# A helical minibinder against a retrotransposon Copia-like N-terminal domain

The target was a retrotransposon Copia-like N-terminal domain-containing protein from Pentapetalae, and the binder was an 85-residue miniprotein.

Target sequence: MTGKEKTSPKFEDPNHPLYLHHSDHPGVVLVSQPLAEDNYSTWSRAMMMALRAKNKVGFVDGSLEKPGSSSADELQQWNRCNDMVKSWLLNSLSREIAPSVIYCDLALEIWALEIWVELKERF

Starting binder sequence: SLEEIRRLLDELLRELEDLGDEAMYIVMKYLKEAFEKNPNSKSVIRAIKFALEQYIKELKKKGDSEAIRRIIRVARKIIRAIEAQ

Folding the sequences together gives this model.
Amino acid sequence: MTGKEKTSPKFEDPNHPLYLHHSDHPGVVLVSQPLAEDNYSTWSRAMMMALRAKNKVGFVDGSLEKPGSSSADELQQWNRCNDMVKSWLLNSLSREIAPSVIYCDLALEIWALEIWVELKERF
Amino acid sequence: SLEEIRRLLDELLRELEDLGDEAMYIVMKYLKEAFEKNPNSKSVIRAIKFALEQYIKELKKKGDSEAIRRIIRVARKIIRAIEAQ
């Protein structure tokens, strides 16, 4: 055992939606300009482009459903990907709204809530 | 049903537009579109419920107008329809 996490060979396919490239880590900054009250359109477009390039849009548009507990390998890998996307979204905040979103289980919940929290004071 | 949820989301979007709550309108429009593309997604349905629960809490802090009461009623109908799934 090389100390590497045991993963199913299918998750090593770069085209698989649960694939994680070795350069993917929680500290990666996907969007150079954090979400702010005046840049939602630009920010959302840039974030979507970055997530699409990493084949992770399914975590924020609902197309990639969380597996059931009977699929232990898939559930474990899905959770790693979901946590990775959550980390990338948290890195995109312009202010400290982490207490509002840190307890969200789903990247999609963080996506929705961080947009609302940033935008609601503008209008 | 899923058709009921869709219909209620459309009603909610109209009420949000009438109230002028652009931030929640943007969020709920995104979630409705995700729901239409993936109507059986438990993740989308859960995110809708979560967003509405947080919104109801915020609206109760802002006051008690007829527009606010209408939105809370529609939001609660959506949550109940989701919980019945």

The site centred on a target helix bearing L108, A112, W116 and L119, bordered by loops containing E65 and D105. The binder met it with its second and third helices and their connecting loop. All structures and outcomes here were computed predictions, untested by experiment. Each design was compared with the parent sequence, the best one found up to that point.

## M24S, Y30M and K42Y

Relative to the parent sequence, M24S, Y30M and K42Y were predicted to strongly disfavor complex formation. In the parent, binder M24 touched target W116, Y30 lay against target M48 and W111 while hydrogen-bonding to the V60 backbone, and K42 engaged target E65. The variant could not be placed reliably, and no single substitution could be blamed.

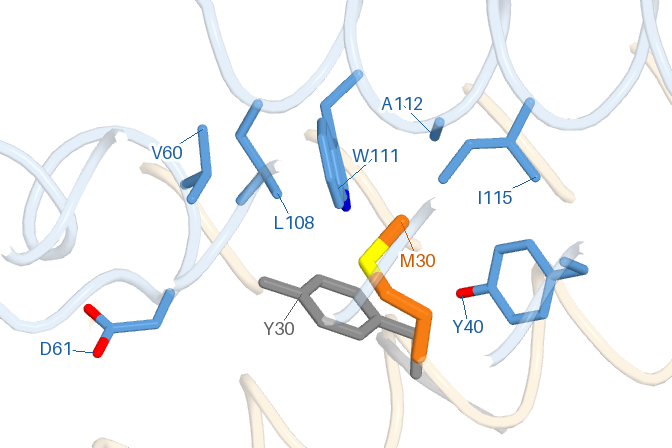
Y30M near target V60, L108 and W111, with the old side chain gray, the new one orange and target residues blue. Dashes in these pictures mark polar contacts in a single prediction; the description keeps to bonds found in a majority of the models.

## Y55Q

Following Y55Q, predicted binding was greatly reduced. The tyrosine, on the binder's third helix, had rested against target W116. The variant had no dependable bound structure, but glutamine probably could not replace a broad aromatic surface against the indole.

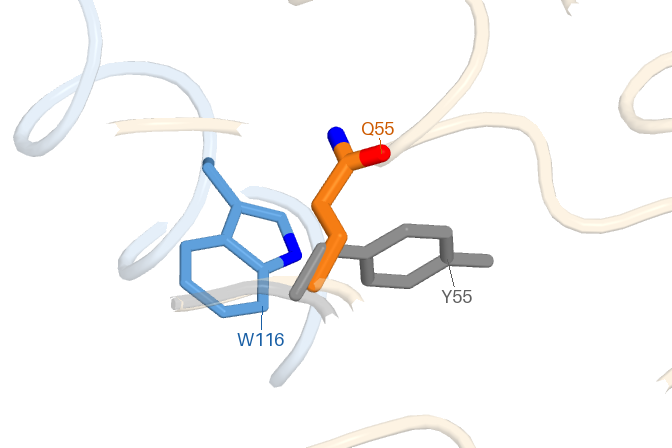
Y55Q beside target W116.

## R46Y and Y55M

The design with R46Y and Y55M was computed to bind far more weakly than the parent, in an uncertain orientation. Tyrosine could not reproduce the salt bridges from binder R46 to target D105 and E109, and methionine removed the ring facing target W116. Either loss might have sufficed.

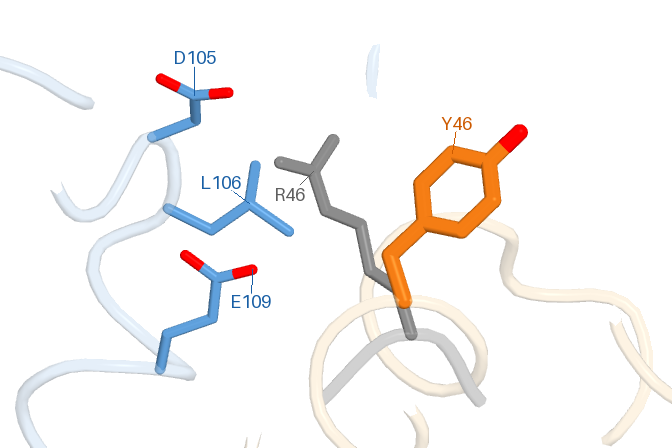
R46Y with target D105, L106 and E109.

## E22R and A23L

Introducing E22R and A23L gave much looser predicted binding. On the binder's second helix, E22 had touched target F123, and A23 had fitted against target L119 and K120. Leucine may have crowded this close approach, but the charge reversal came with it and no trustworthy complex emerged.

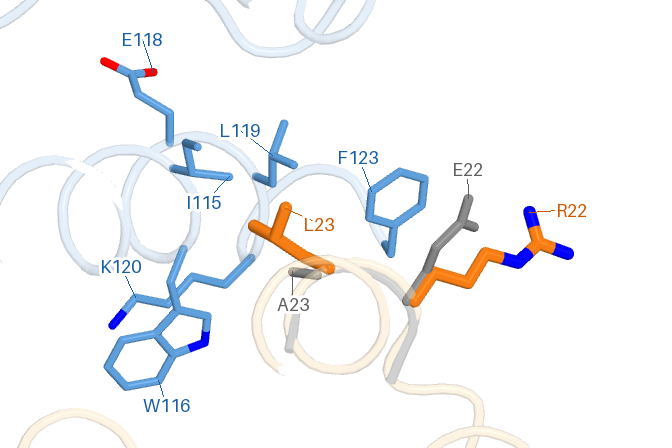
A23L and E22R, laid onto the parent's pose, near target L119, K120 and F123.

## S43T

Predicted binding improved after S43T. The serine, early in the binder's third helix, had only grazed the target. Threonine hydrogen-bonded to target E65 through both side chain and backbone and reached target L108, although binder K42 and R46 lost some packing. Its added methyl probably suited this partly polar, partly nonpolar spot. This design became the parent.

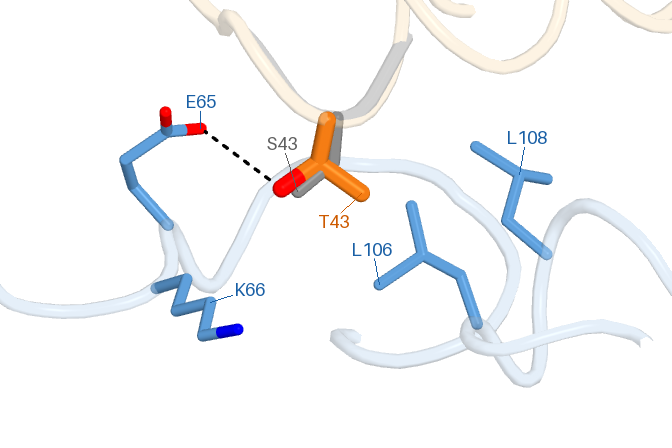
S43T among target E65, K66, L106 and L108.

## R46K and E58D

R46K and E58D together yielded a binder predicted to be tighter, and both were carried forward. Each conserved its charge and partners: binder K46 still paired with target D105 and E109, and D58 with target K120 beside W116. Binder T43 and V44 lost touch with target L108, so the contacts did not explain the gain.

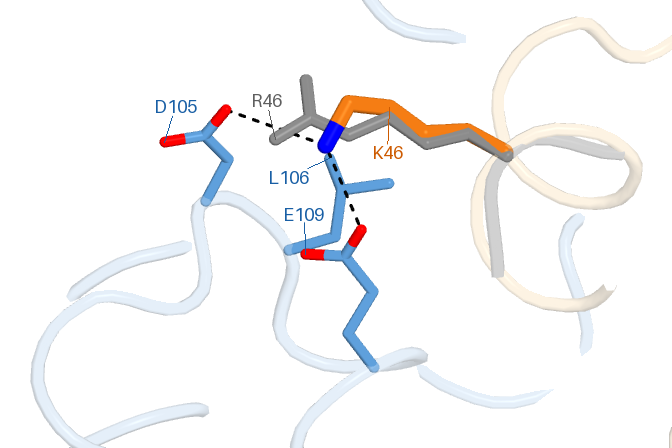
R46K with target D105, L106 and E109.

## Y30M, A34Q and N38R

In the model, Y30M, A34Q and N38R disfavored complex formation relative to the parent. Binder Q34 reached target D61, and R38, in the loop, formed a salt bridge with it. M30 touched target L108 and W111 but gave up M48 and the hydrogen bond to V60, a loss that may have outweighed the additions.

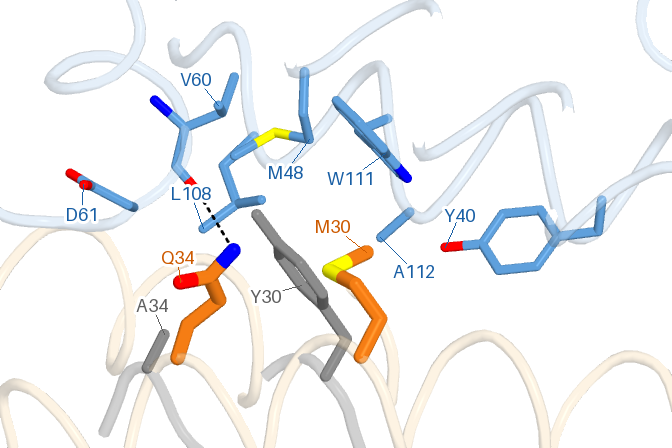
Y30M and A34Q near target M48, V60, D61 and W111.

## E22F, A23F and V44H

With E22F, A23F and V44H, predicted binding fell sharply, and the binder's placement was unresolved. Binder A23 had lain against target L119 and K120, and V44 against target G62. Rings may have been too bulky there, although their effects could not be separated from that of E22F beside target F123.

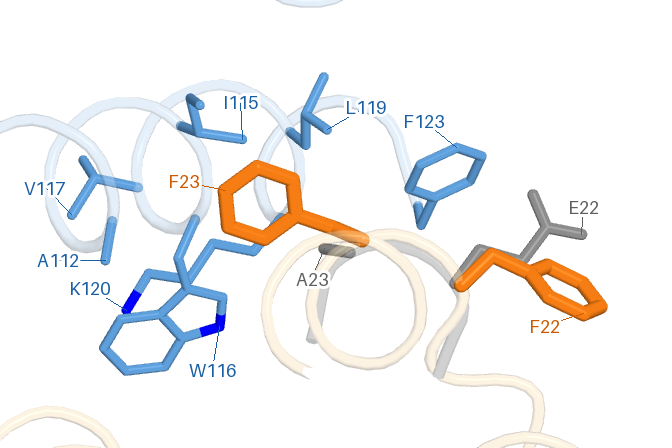
A23F and E22F, laid onto the parent's pose, near target W116, L119, K120 and F123.

## K42E, K46I and Y55S

Against the parent, the combination of K42E, K46I and Y55S was predicted to be far weaker, with no credible complex. It put a negative charge near target E65, removed the cation serving target D105 and E109, and took away the ring at target W116. Any of these could have contributed.

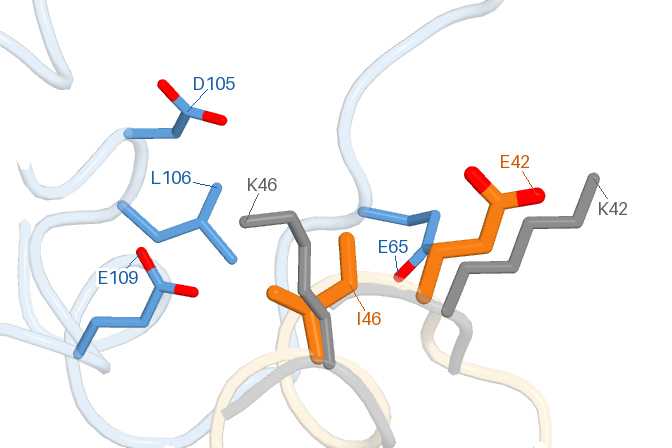
K46I and K42E, laid onto the parent's pose, with target E65, D105, L106 and E109.

## A34Q, E36D and A51M

Introducing A34Q, E36D and A51M tightened predicted binding. Binder A51 had made no lasting contact, whereas methionine extended from the third helix to target A112, L113 and W116. Q34 met target D61, T43 gained contact with target G62 and L108, and D36 stayed off the interface. Covering the hydrophobic patch was a plausible cause, though not an isolated one. All three substitutions entered the parent.

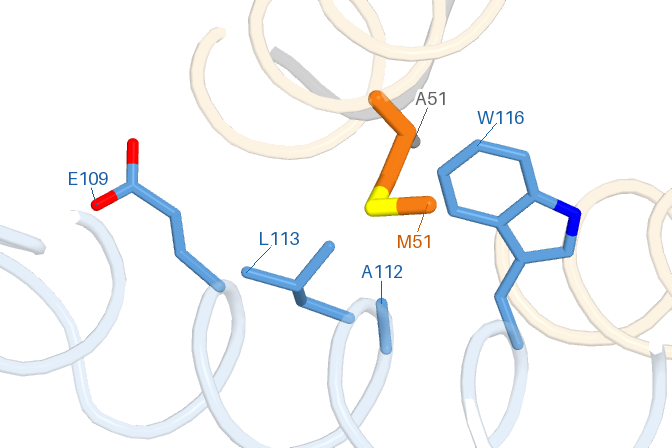
A51M with target E109, A112, L113 and W116.

## V27L, T43H and F50Y

Computed binding dropped steeply after V27L, T43H and F50Y. Binder L27 and Y50 kept their predecessors' partners, while H43 traded the hydrogen bond to target E65 for one to the K66 backbone. Binder Y30 lost target M48, and L31 lost target L108, suggesting that added bulk had shifted the second helix.

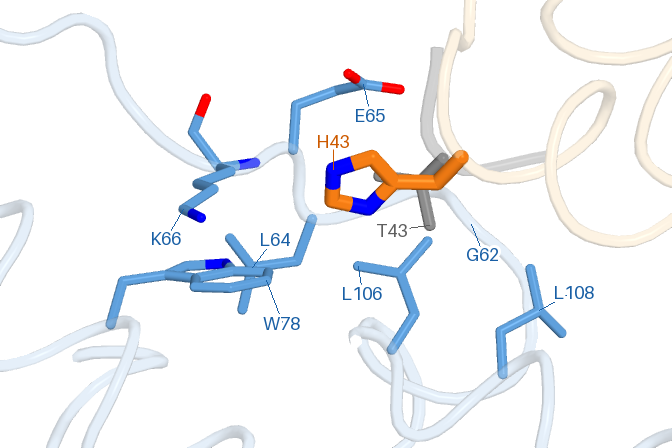
T43H among target E65, K66, W78 and L106.

## Y30V

Y30V alone yielded a much looser binder in the prediction. Valine kept none of the tyrosine's contacts with target M48, W111 and V60, and binder I26, V27 and L31 lost target Y40, A112 and L108, respectively. The long phenolic side chain apparently anchored its whole stretch of helix.

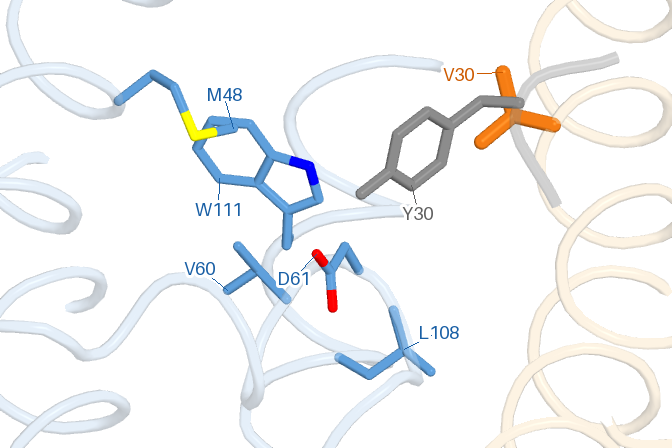
Y30V near target M48, V60 and W111.

## E22K, Y30W and D36E

Relative to the parent, E22K, Y30W and D36E were predicted to disfavor binding. Binder K22 still touched target F123, and E36 remained uninvolved. W30 contacted target D61, L108 and W111 but lacked M48 and the V60 hydrogen bond, and its neighbors slipped as they had with valine. Aromatic character alone seemed insufficient.

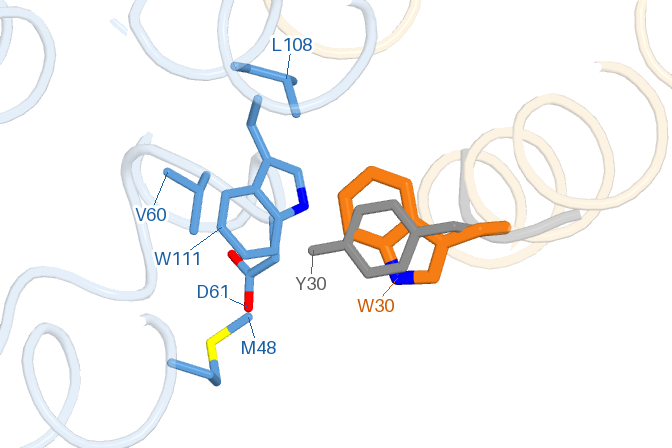
Y30W near target V60, D61, L108 and W111.

## L31I

Following L31I, predicted binding was essentially unaltered, and the parent was retained. Isoleucine, on the binder's second helix, gave up leucine's contact with target L108 and only brushed A112. That contact was evidently dispensable.

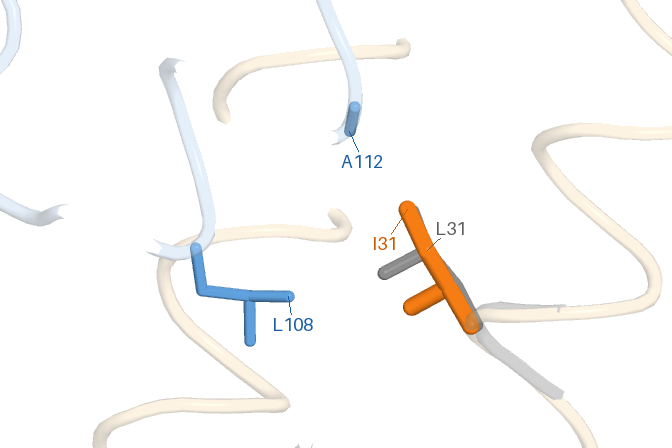
L31I beside target L108 and A112.

## V27F

V27F was modelled as far weaker than the parent. Binder V27 had nestled among target A112, I115 and W116. Phenylalanine lost W116, while binder Y30, L31 and Q34 lost target M48, L108 and D61, respectively. The larger side chain probably propped the helices apart.

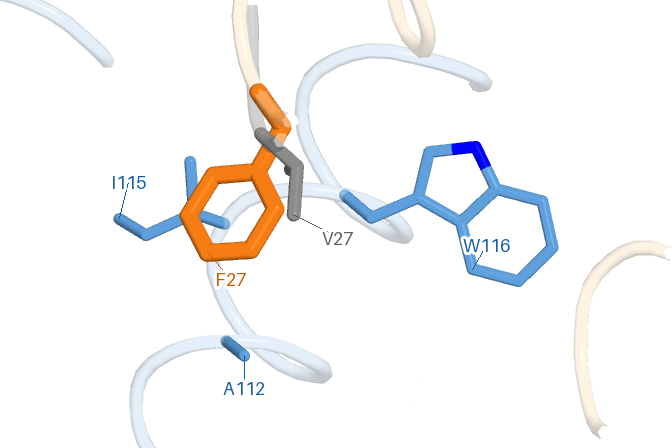
V27F against target A112, I115 and W116.

## M24E, I26L and Y30A

Introducing M24E, I26L and Y30A greatly loosened predicted binding. Binder E24 hydrogen-bonded to target W116, and L26 exchanged target Y40 for F123. A30 made no persistent contact, and binder V27 lost target A112 and I115. Removal of the tyrosine was the likeliest cause, given the result for Y30V.

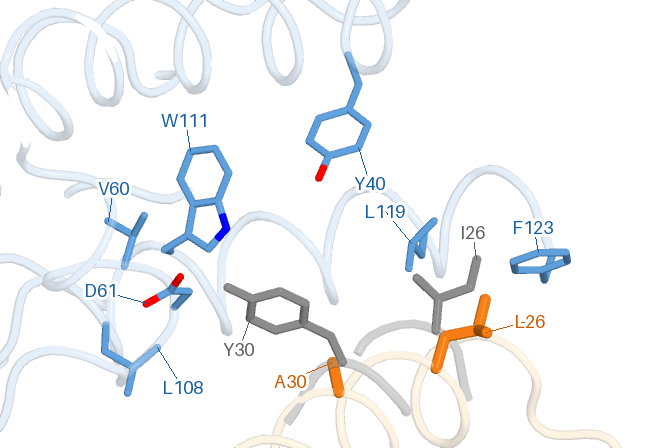
I26L and Y30A near target Y40, V60, W111, L119 and F123.

## Q34R, S41G and F50Y

Predicted binding was about unchanged after Q34R, S41G and F50Y, so the parent stood. Binder R34 still touched target D61, and Y50 kept target C104, E109 and L113. G41 forfeited the loop serine's hydrogen bonds to target G62 and E65. Unless effects cancelled, those bonds mattered little and position 50 had room for a hydroxyl.

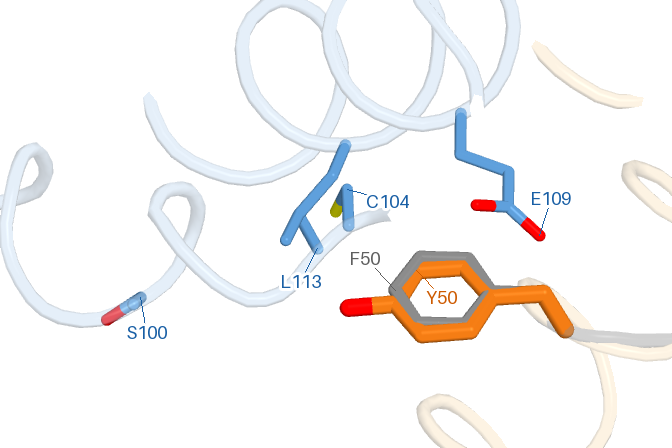
F50Y with target S100, C104, E109 and L113.

## L31I and M51E

L31I and M51E yielded a binder expected to be far looser, with no well-defined complex. Because L31I alone had been neutral, M51E was the probable cause. Glutamate would have brought a charge to the nonpolar patch of target A112, L113 and W116, close to the acidic E109.

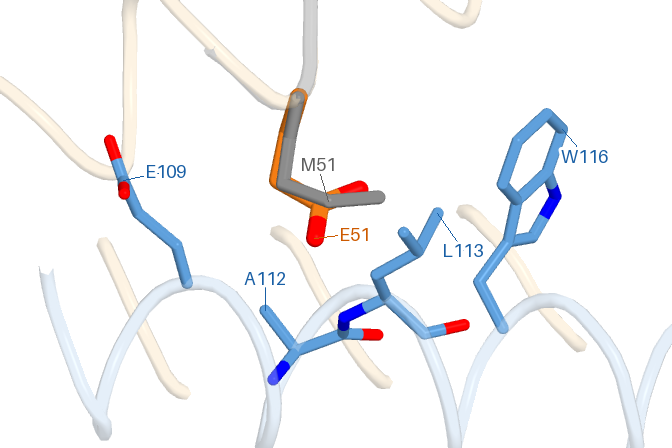
M51E, laid onto the parent's pose, with target E109, A112, L113 and W116.

## I26T and T43I

I26T and T43I left predicted complex formation roughly unaffected and were not adopted. Binder T26 kept target Y40 and L119. I43 lost the hydrogen bond to target E65 but lay against it and against G62, W78 and L108, so nonpolar contact may have compensated.

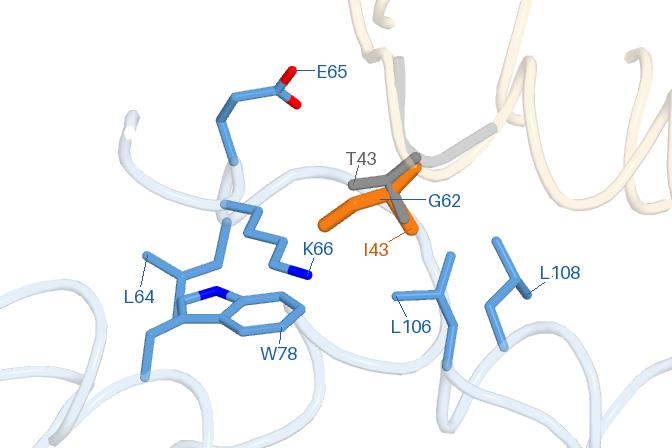
T43I among target G62, E65, W78 and L108.

## The resulting design and its interface

The best design carried A34Q, E36D, S43T, R46K, A51M and E58D. It was predicted to bind far better than the starting binder, through a confidently modelled interface.

Final binder sequence: SLEEIRRLLDELLRELEDLGDEAMYIVMKYLKEQFDKNPNSKTVIKAIKFMLEQYIKDLKKKGDSEAIRRIIRVARKIIRAIEAQ

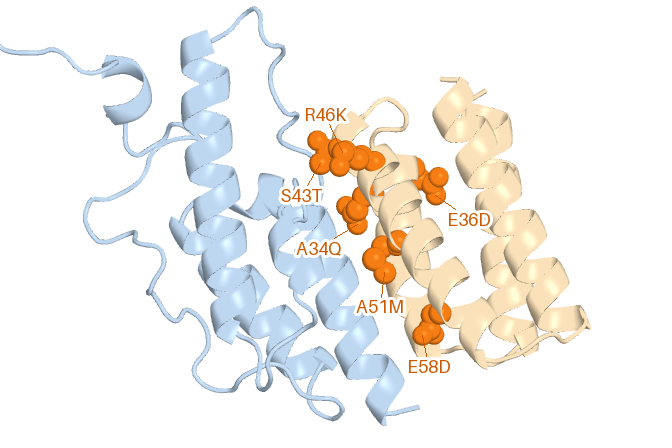
The final complex, with the target pale blue, the binder pale orange and side chains differing from the start as orange spheres.

The predictions favored a closely fitted hydrophobic core. On the binder's second helix, position 30 called for tyrosine, which reached target M48 and W111 and hydrogen-bonded to the V60 backbone, and position 27 for a compact residue such as valine. On the third, tyrosine at 55 covered target W116, and methionine at 51 suited the adjoining nonpolar patch.

At the rim, the favored designs had a cation at binder position 46 for target D105 and E109, an acid at 58 for target K120, and a β-branched residue at 43. Binder positions 26, 31, 34, 41 and 50 appeared more tolerant. The predictions argued against replacing either interface tyrosine, enlarging position 27 or placing an acid at 51, and, less certainly, against bulk at 23.